Side-chain substitutions in a minibinder against a DUF4364 family protein

The target is a DUF4364 family protein, with the sequence: MLSEPMTLYKLMILYMLKQVNFPLTSAQLSNFFLEHEYTTYFTLNQALNELLEARLLHVETNHNSSRYEITREGEETLSFFGNKISPAIINDMDEYLKENKFRLRNEVGVTADFYKSTSHDYIVHCQVREGKNCLINLELSVPDKDQAEIMCDHWKSKSQEIYAFAMKALMSGS

The starting minibinder has the sequence: MDPSLRQRFILLIRLVFGDAAVKEYSDDIADLLTEEEINAIFAMPDEEIAREAEKLVEIAKNQ

Computed backbone of the complex, before any changes:
Amino acid sequence: MLSEPMTLYKLMILYMLKQVNFPLTSAQLSNFFLEHEYTTYFTLNQALNELLEARLLHVETNHNSSRYEITREGEETLSFFGNKISPAIINDMDEYLKENKFRLRNEVGVTADFYKSTSHDYIVHCQVREGKNCLINLELSVPDKDQAEIMCDHWKSKSQEIYAFAMKALMSGS
Amino acid sequence: MDPSLRQRFILLIRLVFGDAAVKEYSDDIADLLTEEEINAIFAMPDEEIAREAEKLVEIAKNQ
């Protein structure tokens, strides 16, 4: 079992989360494994679930995504057993993160969710963060859930345009 | 027992099984074993480690 592919995939997940040092979505984690053909999406999700059950990861789920972060015990586990990851696999992970870390951080910083307000409307909360710095934070009231879902789905693709528009509009003098 | 060896064994069990129930019993499993027995387990091939861990989990559940 310790040499089993499932245990190896768990250690690789822990390594990636430790090295980036910010939360990642299952889609972001999956991209590395699928791109290098290490495993399938199903097997990866099984590994993620087992790491959660073992409390070697924790997850924060918002409306559209789950974000995974390594726990202190996950870091200890990696320190004890990370040497089971071959140097070739370590190199693949290091090169991937070297080329993608800024993109991954920016993607995680672009979030949207919604919740029902006490006034019977839905509040859509859209955010762009760079690390701990909030670049934009919007709350918009919409009349129904379907509109809120659409706005959340579009935020990732629209956020840069909206931010640029707001900056230009607010910096423009007359 | 060396606290580092104990912790390493506990985390091995949690990594391999990934079961919340195993997490609850991991301290009990470590208490069943001497330091010499834990070291013998780490010397086993990985597939034997998993089988030994399963026996220990069943013992702990029946406590």

All structures and binding effects described here are computed predictions, and none is a laboratory measurement.

The first mutant, Leu15Ile, alters a residue of the binder's first helix that nestles among the target's Thr7, Lys10, Leu11, Leu56, Thr77 and Phe81, with a backbone hydrogen bond to Lys10. It is a poorer predicted binder than the starting design, which remains the incumbent, the best design so far. The mutant cannot be placed reliably, but the pocket probably suits leucine's shape better than a side chain branching next to the backbone.

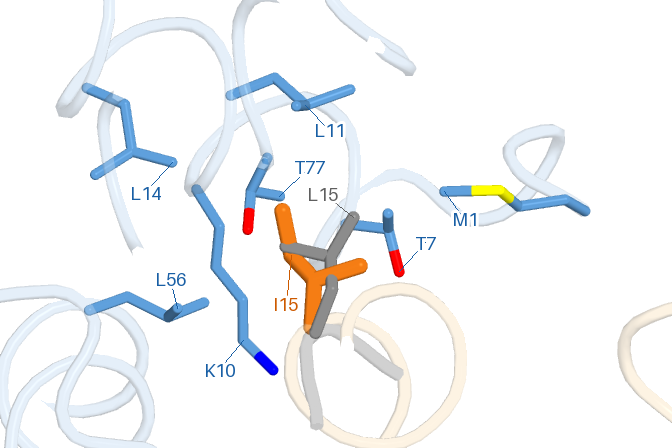
Leu15Ile, with the old side chain gray, the new one orange, and target residues including Lys10, Leu56 and Thr77 blue. Here and below, any dashes link polar atoms that lie close in one sampled model; the text counts only contacts that most of the models share.

Val16Ala+Lys23Gly trims a valine touching the target's Met1 and a second-helix lysine lying against the target's similarly charged Arg55. Predicted binding is about the same, and neither substitution is kept. Ala16 still reaches Met1, while Gly23 makes no lasting contact. Any relief from repulsion may be offset by lost packing and by the binder's Arg14 now lying near Arg55.

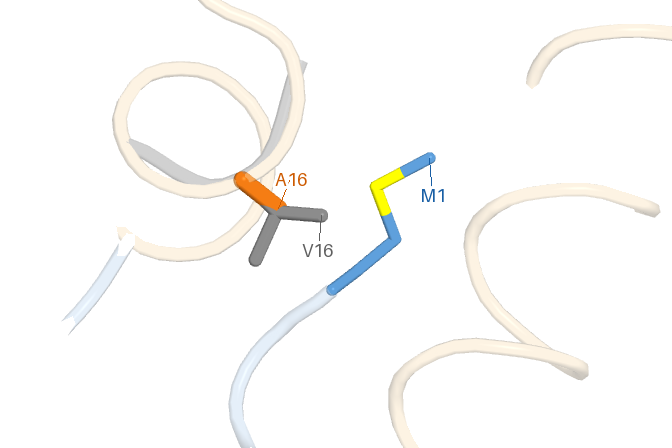
Val16Ala beside the target's Met1.

Val16Tyr+Gly18His enlarges the same valine and a loop glycine that grazes the target's Lys10, Glu50, Glu53 and Ala54. The mutant is a comparable predicted binder, so the incumbent stands. Tyr16 meets the target's Thr7 and His18 hydrogen-bonds to Glu50, but the binder's Leu15 loses the target's Leu56, perhaps cancelling these gains.

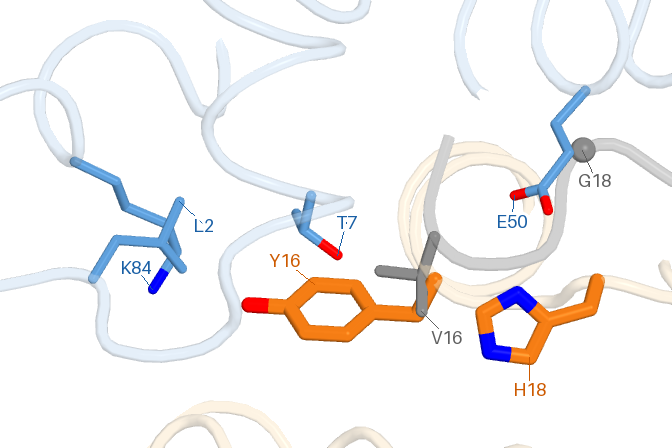
Val16Tyr+Gly18His near the target's Thr7 and Glu50, with the old binder superposed on the new pose.

Lys23Thr replaces only the lysine beside the target's Arg55. The result is a far better predicted binder and becomes the incumbent. Thr23 rests against the target's Ala54 and Arg55 and hydrogen-bonds to the backbone of its Glu53, which also gains a bond from the backbone of the binder's Ala20. Since the glycine mutant also removed the charge, the benefit probably depends on this close fit as well.

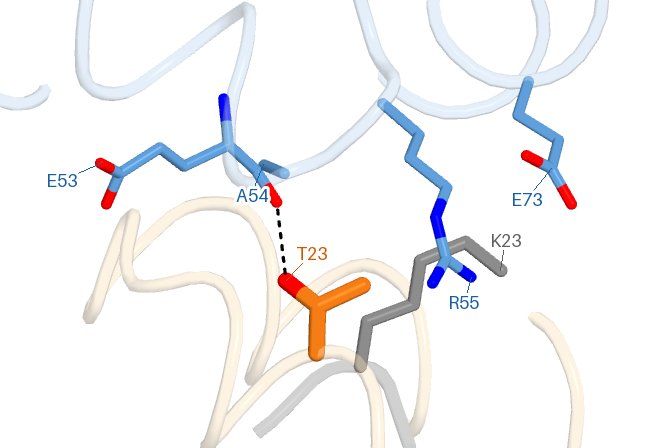
Lys23Thr with the target's Glu53, Ala54, Arg55 and Glu73.

Leu11Arg puts a charge in the binder's first helix, where leucine lies against the target's Glu76 and Phe80. This is a far poorer predicted binder and is discarded. No dependable pose emerges, though the loss of a hydrophobic partner for the Phe80 ring is a plausible cause.

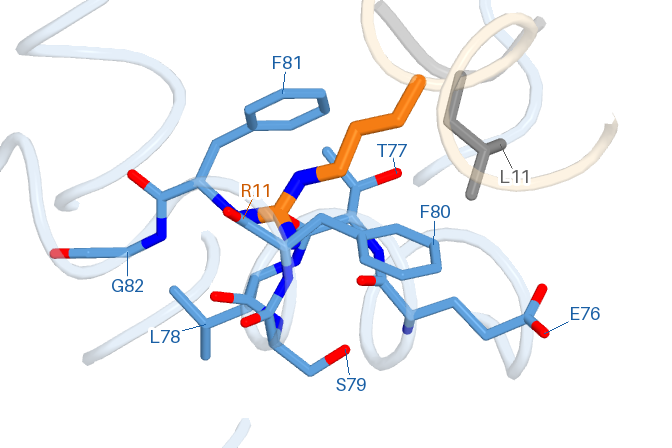
Leu11Arg superposed on the incumbent's pose, near the target's Glu76, Thr77, Phe80 and Phe81.

Leu11Lys+Asp46Met changes that leucine along with a fourth-helix aspartate that touches the target's Leu2 and hydrogen-bonds to the backbone of its Met1 and Ser3. It too is a far poorer predicted binder. Lys11 keeps the leucine's neighbours and forms a salt bridge with Glu76, while Met46 meets the target's Thr7, Leu11 and Lys84. New backbone hydrogen bonds appear elsewhere, but the binder's Gln7, Arg8 and Leu12 each lose a contact. Either substitution could be responsible, although the arginine mutant suggests that position 11 tolerates positive charge badly.

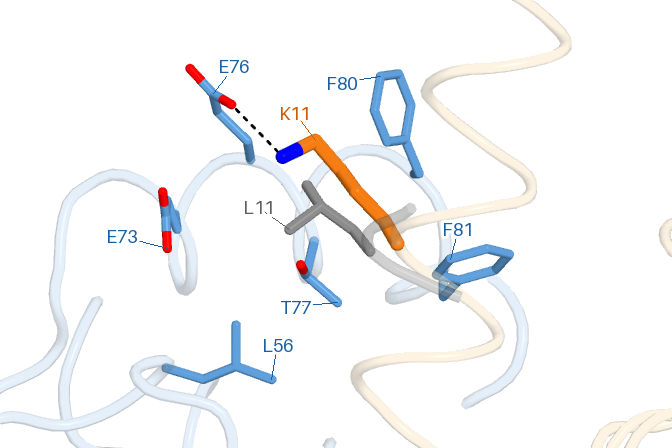
Leu11Lys among target residues including Glu76, Phe80 and Phe81.

In Arg14Ala+Ala50Leu, the original arginine forms a salt bridge with the target's Glu73 and a hydrogen bond to its Ala54 backbone, while the fourth-helix alanine touches its Met1. The pair gives a poorer predicted binder and is dropped. Ala14 only brushes Ala54, Leu50 has no stable partner, and the binder's Thr23 loses its hold on the target's Glu53 and Ala54. Losing the arginine's polar anchors is the likelier cause, though neither substitution is tested alone.

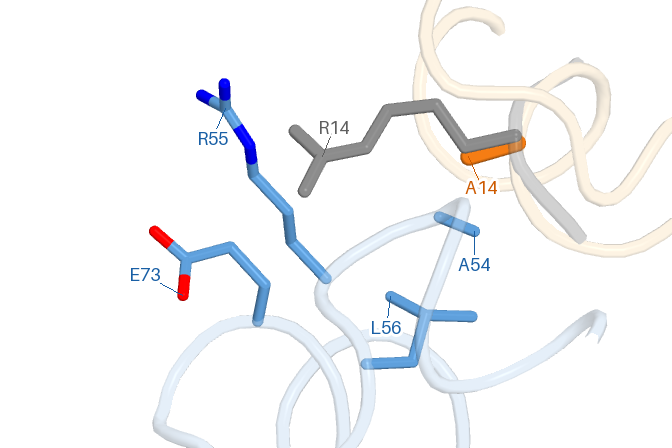
Arg14Ala with the target's Ala54, Arg55, Leu56 and Glu73.

Asp19Ser changes a binder loop residue whose negative charge sits near the target's Glu53. This better predicted binder becomes the incumbent, retaining Thr23. Ser19 hardly contacts Glu53, and the binder's Leu12 and Asp46 both lose the target's Leu2, so the gain probably comes from removing repulsion.

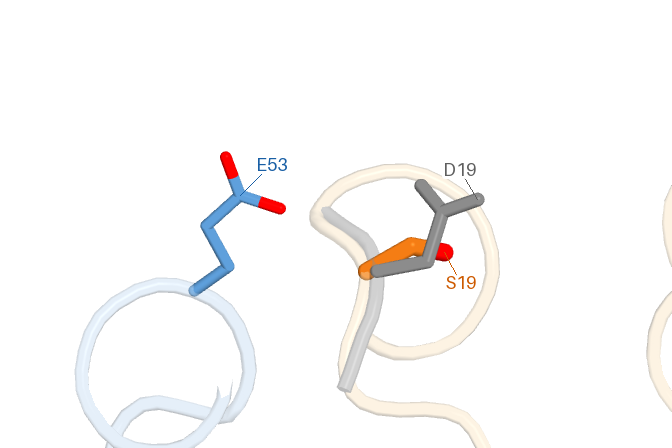
Asp19Ser beside the target's Glu53.

Lys55Arg exchanges a fourth-helix residue that has no persistent target contact. Predicted binding is essentially unchanged, and the lysine stays. The arginine also finds no partner, as expected for a position outside the interface.

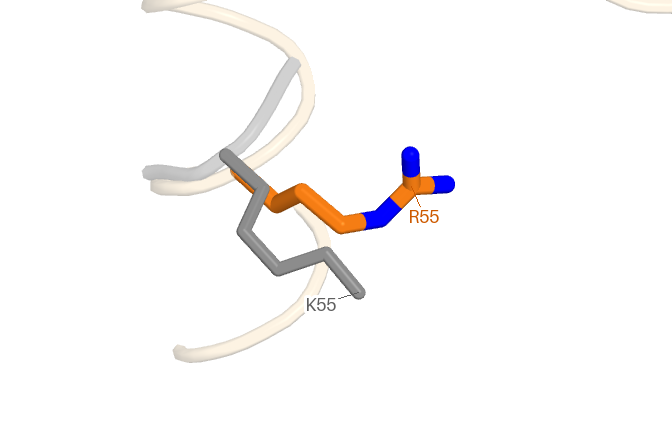
Lys55Arg, with no target residue near enough to draw.

Gln7Glu+Pro45Ser alters a first-helix glutamine that touches and hydrogen-bonds to the target's Glu76, and a loop proline without a regular partner. The mutant is a similar predicted binder and is not retained. Glu7 gives up the bond and brings like charge near Glu76, but leans on the target's Phe80, which may compensate. Ser45 remains unengaged.

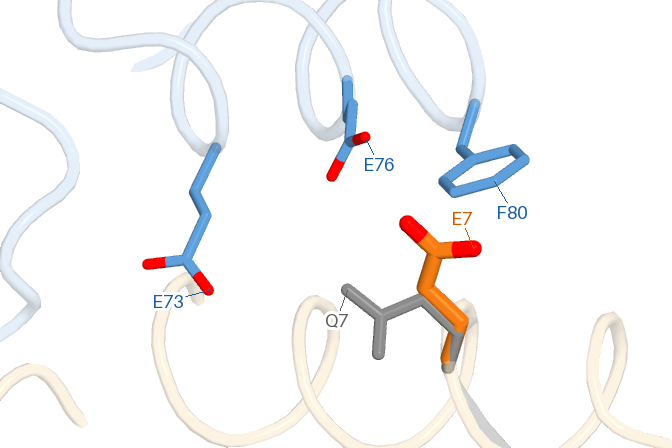
Gln7Glu with the target's Glu73, Glu76 and Phe80.

Ser4Glu lengthens a residue early in the first helix that makes no sustained contact with the target. It is neither a better nor a poorer predicted binder, leaving the incumbent in place. The glutamate reaches the target's Phe80, but this contact apparently adds little.

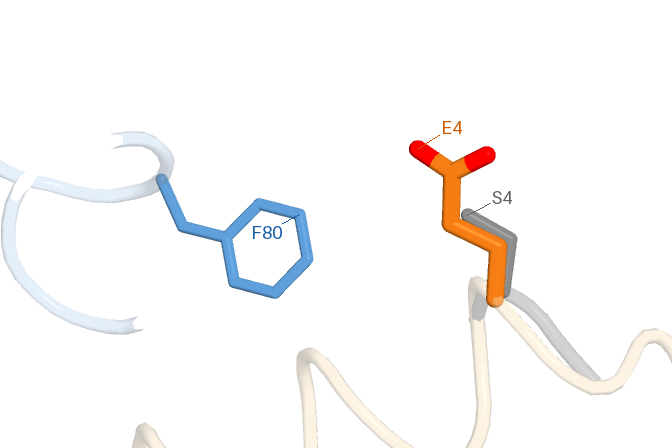
Ser4Glu beside the target's Phe80.

Leu12Tyr places a ring where a first-helix leucine meets the target's Phe81. Predicted binding stays level, and leucine is kept. Tyr12 touches both Phe81 and the target's Lys84, while the binder's Leu15 loses Phe81, suggesting that one contact is traded for another.

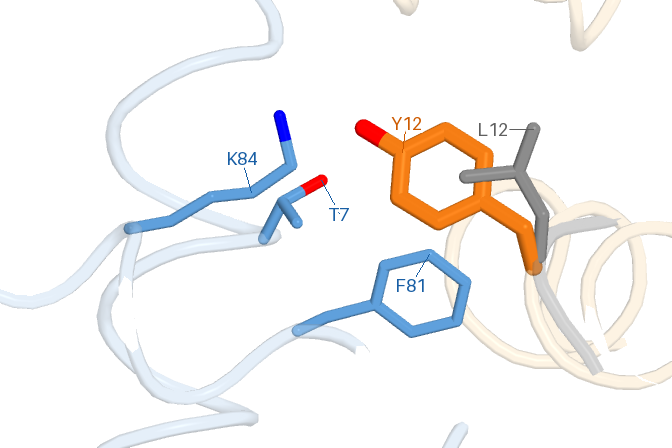
Leu12Tyr with the target's Thr7, Phe81 and Lys84.

Leu12Trp+Gly18Arg enlarges both that leucine and the loop glycine skimming the target's Lys10, Glu50, Glu53 and Ala54. A far poorer predicted binder results, and the incumbent stands. Trp12 contacts the target's Thr7, Phe81 and Lys84, Arg18 lies against Glu50, and the binder's Leu15 again loses Phe81. These contacts do not explain so large a drop; crowding by tryptophan or an arginine charge near Lys10 might contribute.

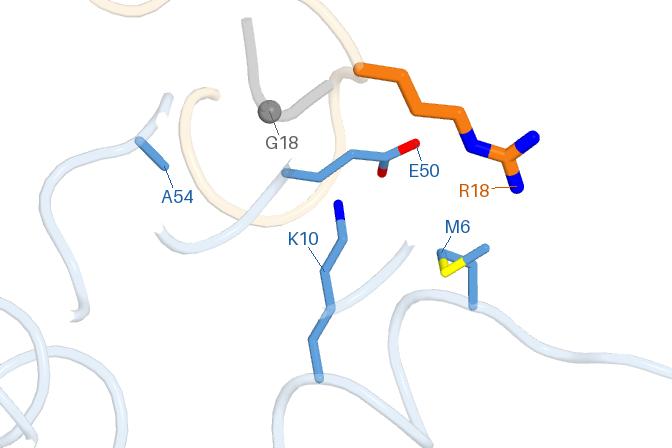
Gly18Arg with the target's Met6, Lys10, Glu50 and Ala54.

Leu11Ile reshapes the binder side chain lying on the target's Glu76 and Phe80 while keeping it hydrophobic. The mutant is a poorer predicted binder and is set aside. Ile11 keeps Phe80 but exchanges Glu76 for the target's Glu73, Thr77 and Phe81. Together with the arginine and lysine mutants, this suggests that shape matters here as well as hydrophobicity, and that more neighbours need not mean a better fit.

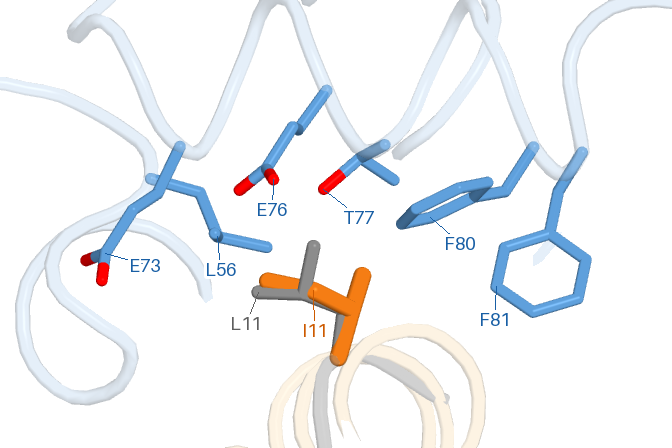
Leu11Ile among target residues including Glu73, Glu76, Thr77, Phe80 and Phe81.

Arg8Glu reverses the charge of a first-helix residue resting on the target's Phe80. It yields an equivalent predicted binder and is not carried forward. Glu8 touches both Phe80 and the adjacent Phe81, so the side chain's carbon stem probably matters more than its charge.

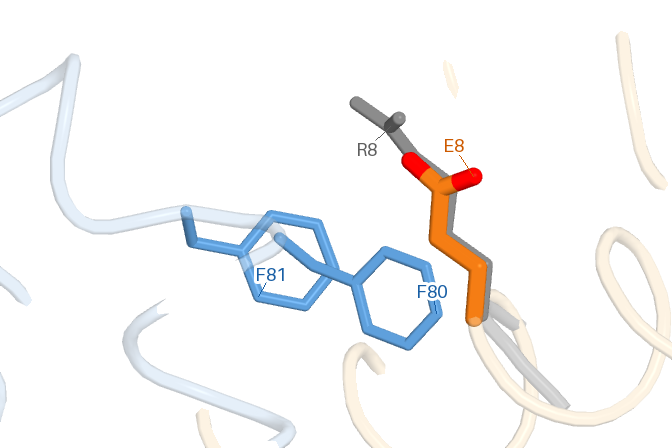
Arg8Glu with the target's Phe80 and Phe81.

Ser19Glu replaces the loop serine that lightly touches the target's Glu53. This is a poorer predicted binder, so serine stays. Glu19 likewise only grazes Glu53; elsewhere, the binder's Asp46 regains the target's Leu2 and the binder's Gln7 loses its packing against the target's Glu76. Both acidic residues fare worse than serine, which points to repulsion from Glu53, although the glutamate's contacts do not show it directly.

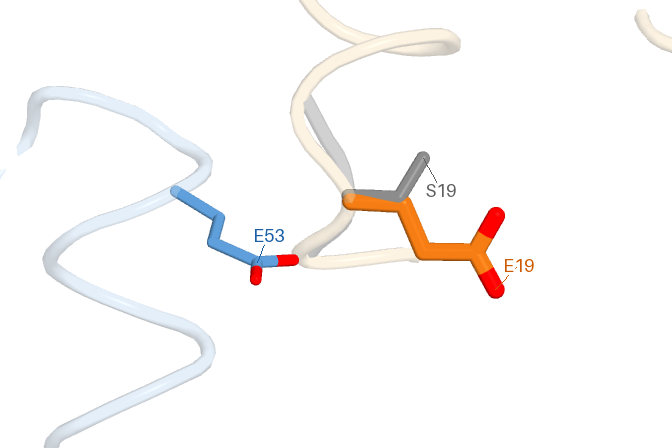
Ser19Glu beside the target's Glu53.

Ser4Glu+Phe17Ala changes the unengaged serine together with a phenylalanine at the end of the first helix, which has only glancing contact with the target's Lys10 and Glu50. The combination is a better predicted binder and becomes the incumbent. The binder's Glu4 again reaches the target's Phe80, Ala17 just brushes Glu50, and Leu15 loses the target's Phe81. Because Ser4Glu alone makes little difference, Phe17Ala probably supplies the gain, by itself or jointly with it. The contacts do not reveal why.

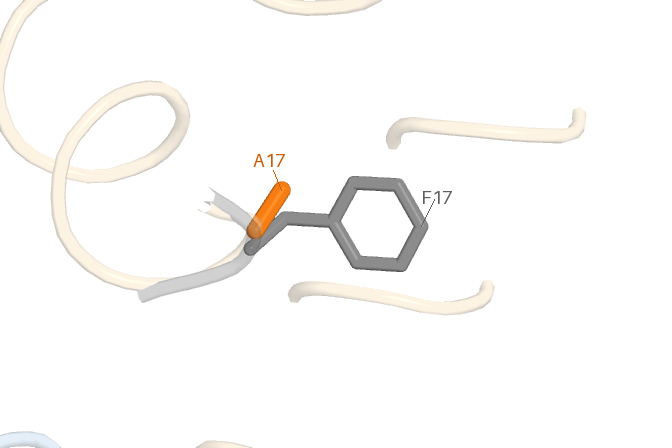
Phe17Ala, with no target residue near enough to draw.

The best design overall carries Ser4Glu+Phe17Ala+Asp19Ser+Lys23Thr and is a far better predicted binder than the start, with a confidently modelled interface. Its sequence is: MDPELRQRFILLIRLVAGSAAVTEYSDDIADLLTEEEINAIFAMPDEEIAREAEKLVEIAKNQ

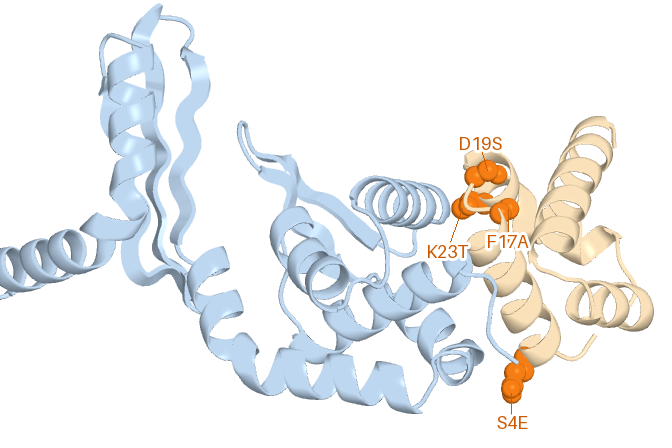
The final complex, with the target pale blue, the binder pale orange, and side chains that differ from the start as orange spheres.

Against this target, the predictions favor a first helix with leucine at binder positions 11 and 15, the former against the target's Glu76 and Phe80 and the latter among its Thr7, Lys10, Leu11, Leu56 and Thr77. Leucine or tyrosine at position 12 covers the target's Phe81, and arginine at 14 appears worth keeping for its links to the target's Glu73 and Ala54. Facing the target's Glu53 to Arg55, small, uncharged polar residues are preferred: serine at 19 and especially threonine at 23. Alanine is favored at 17, at least alongside glutamate at 4, while positions 4, 7, 8 and 16 accept the replacements tried. The predictions argue against isoleucine at 11 or 15, positive charge at 11 or 23, acidic residues at 19, and tryptophan at 12 combined with arginine at 18.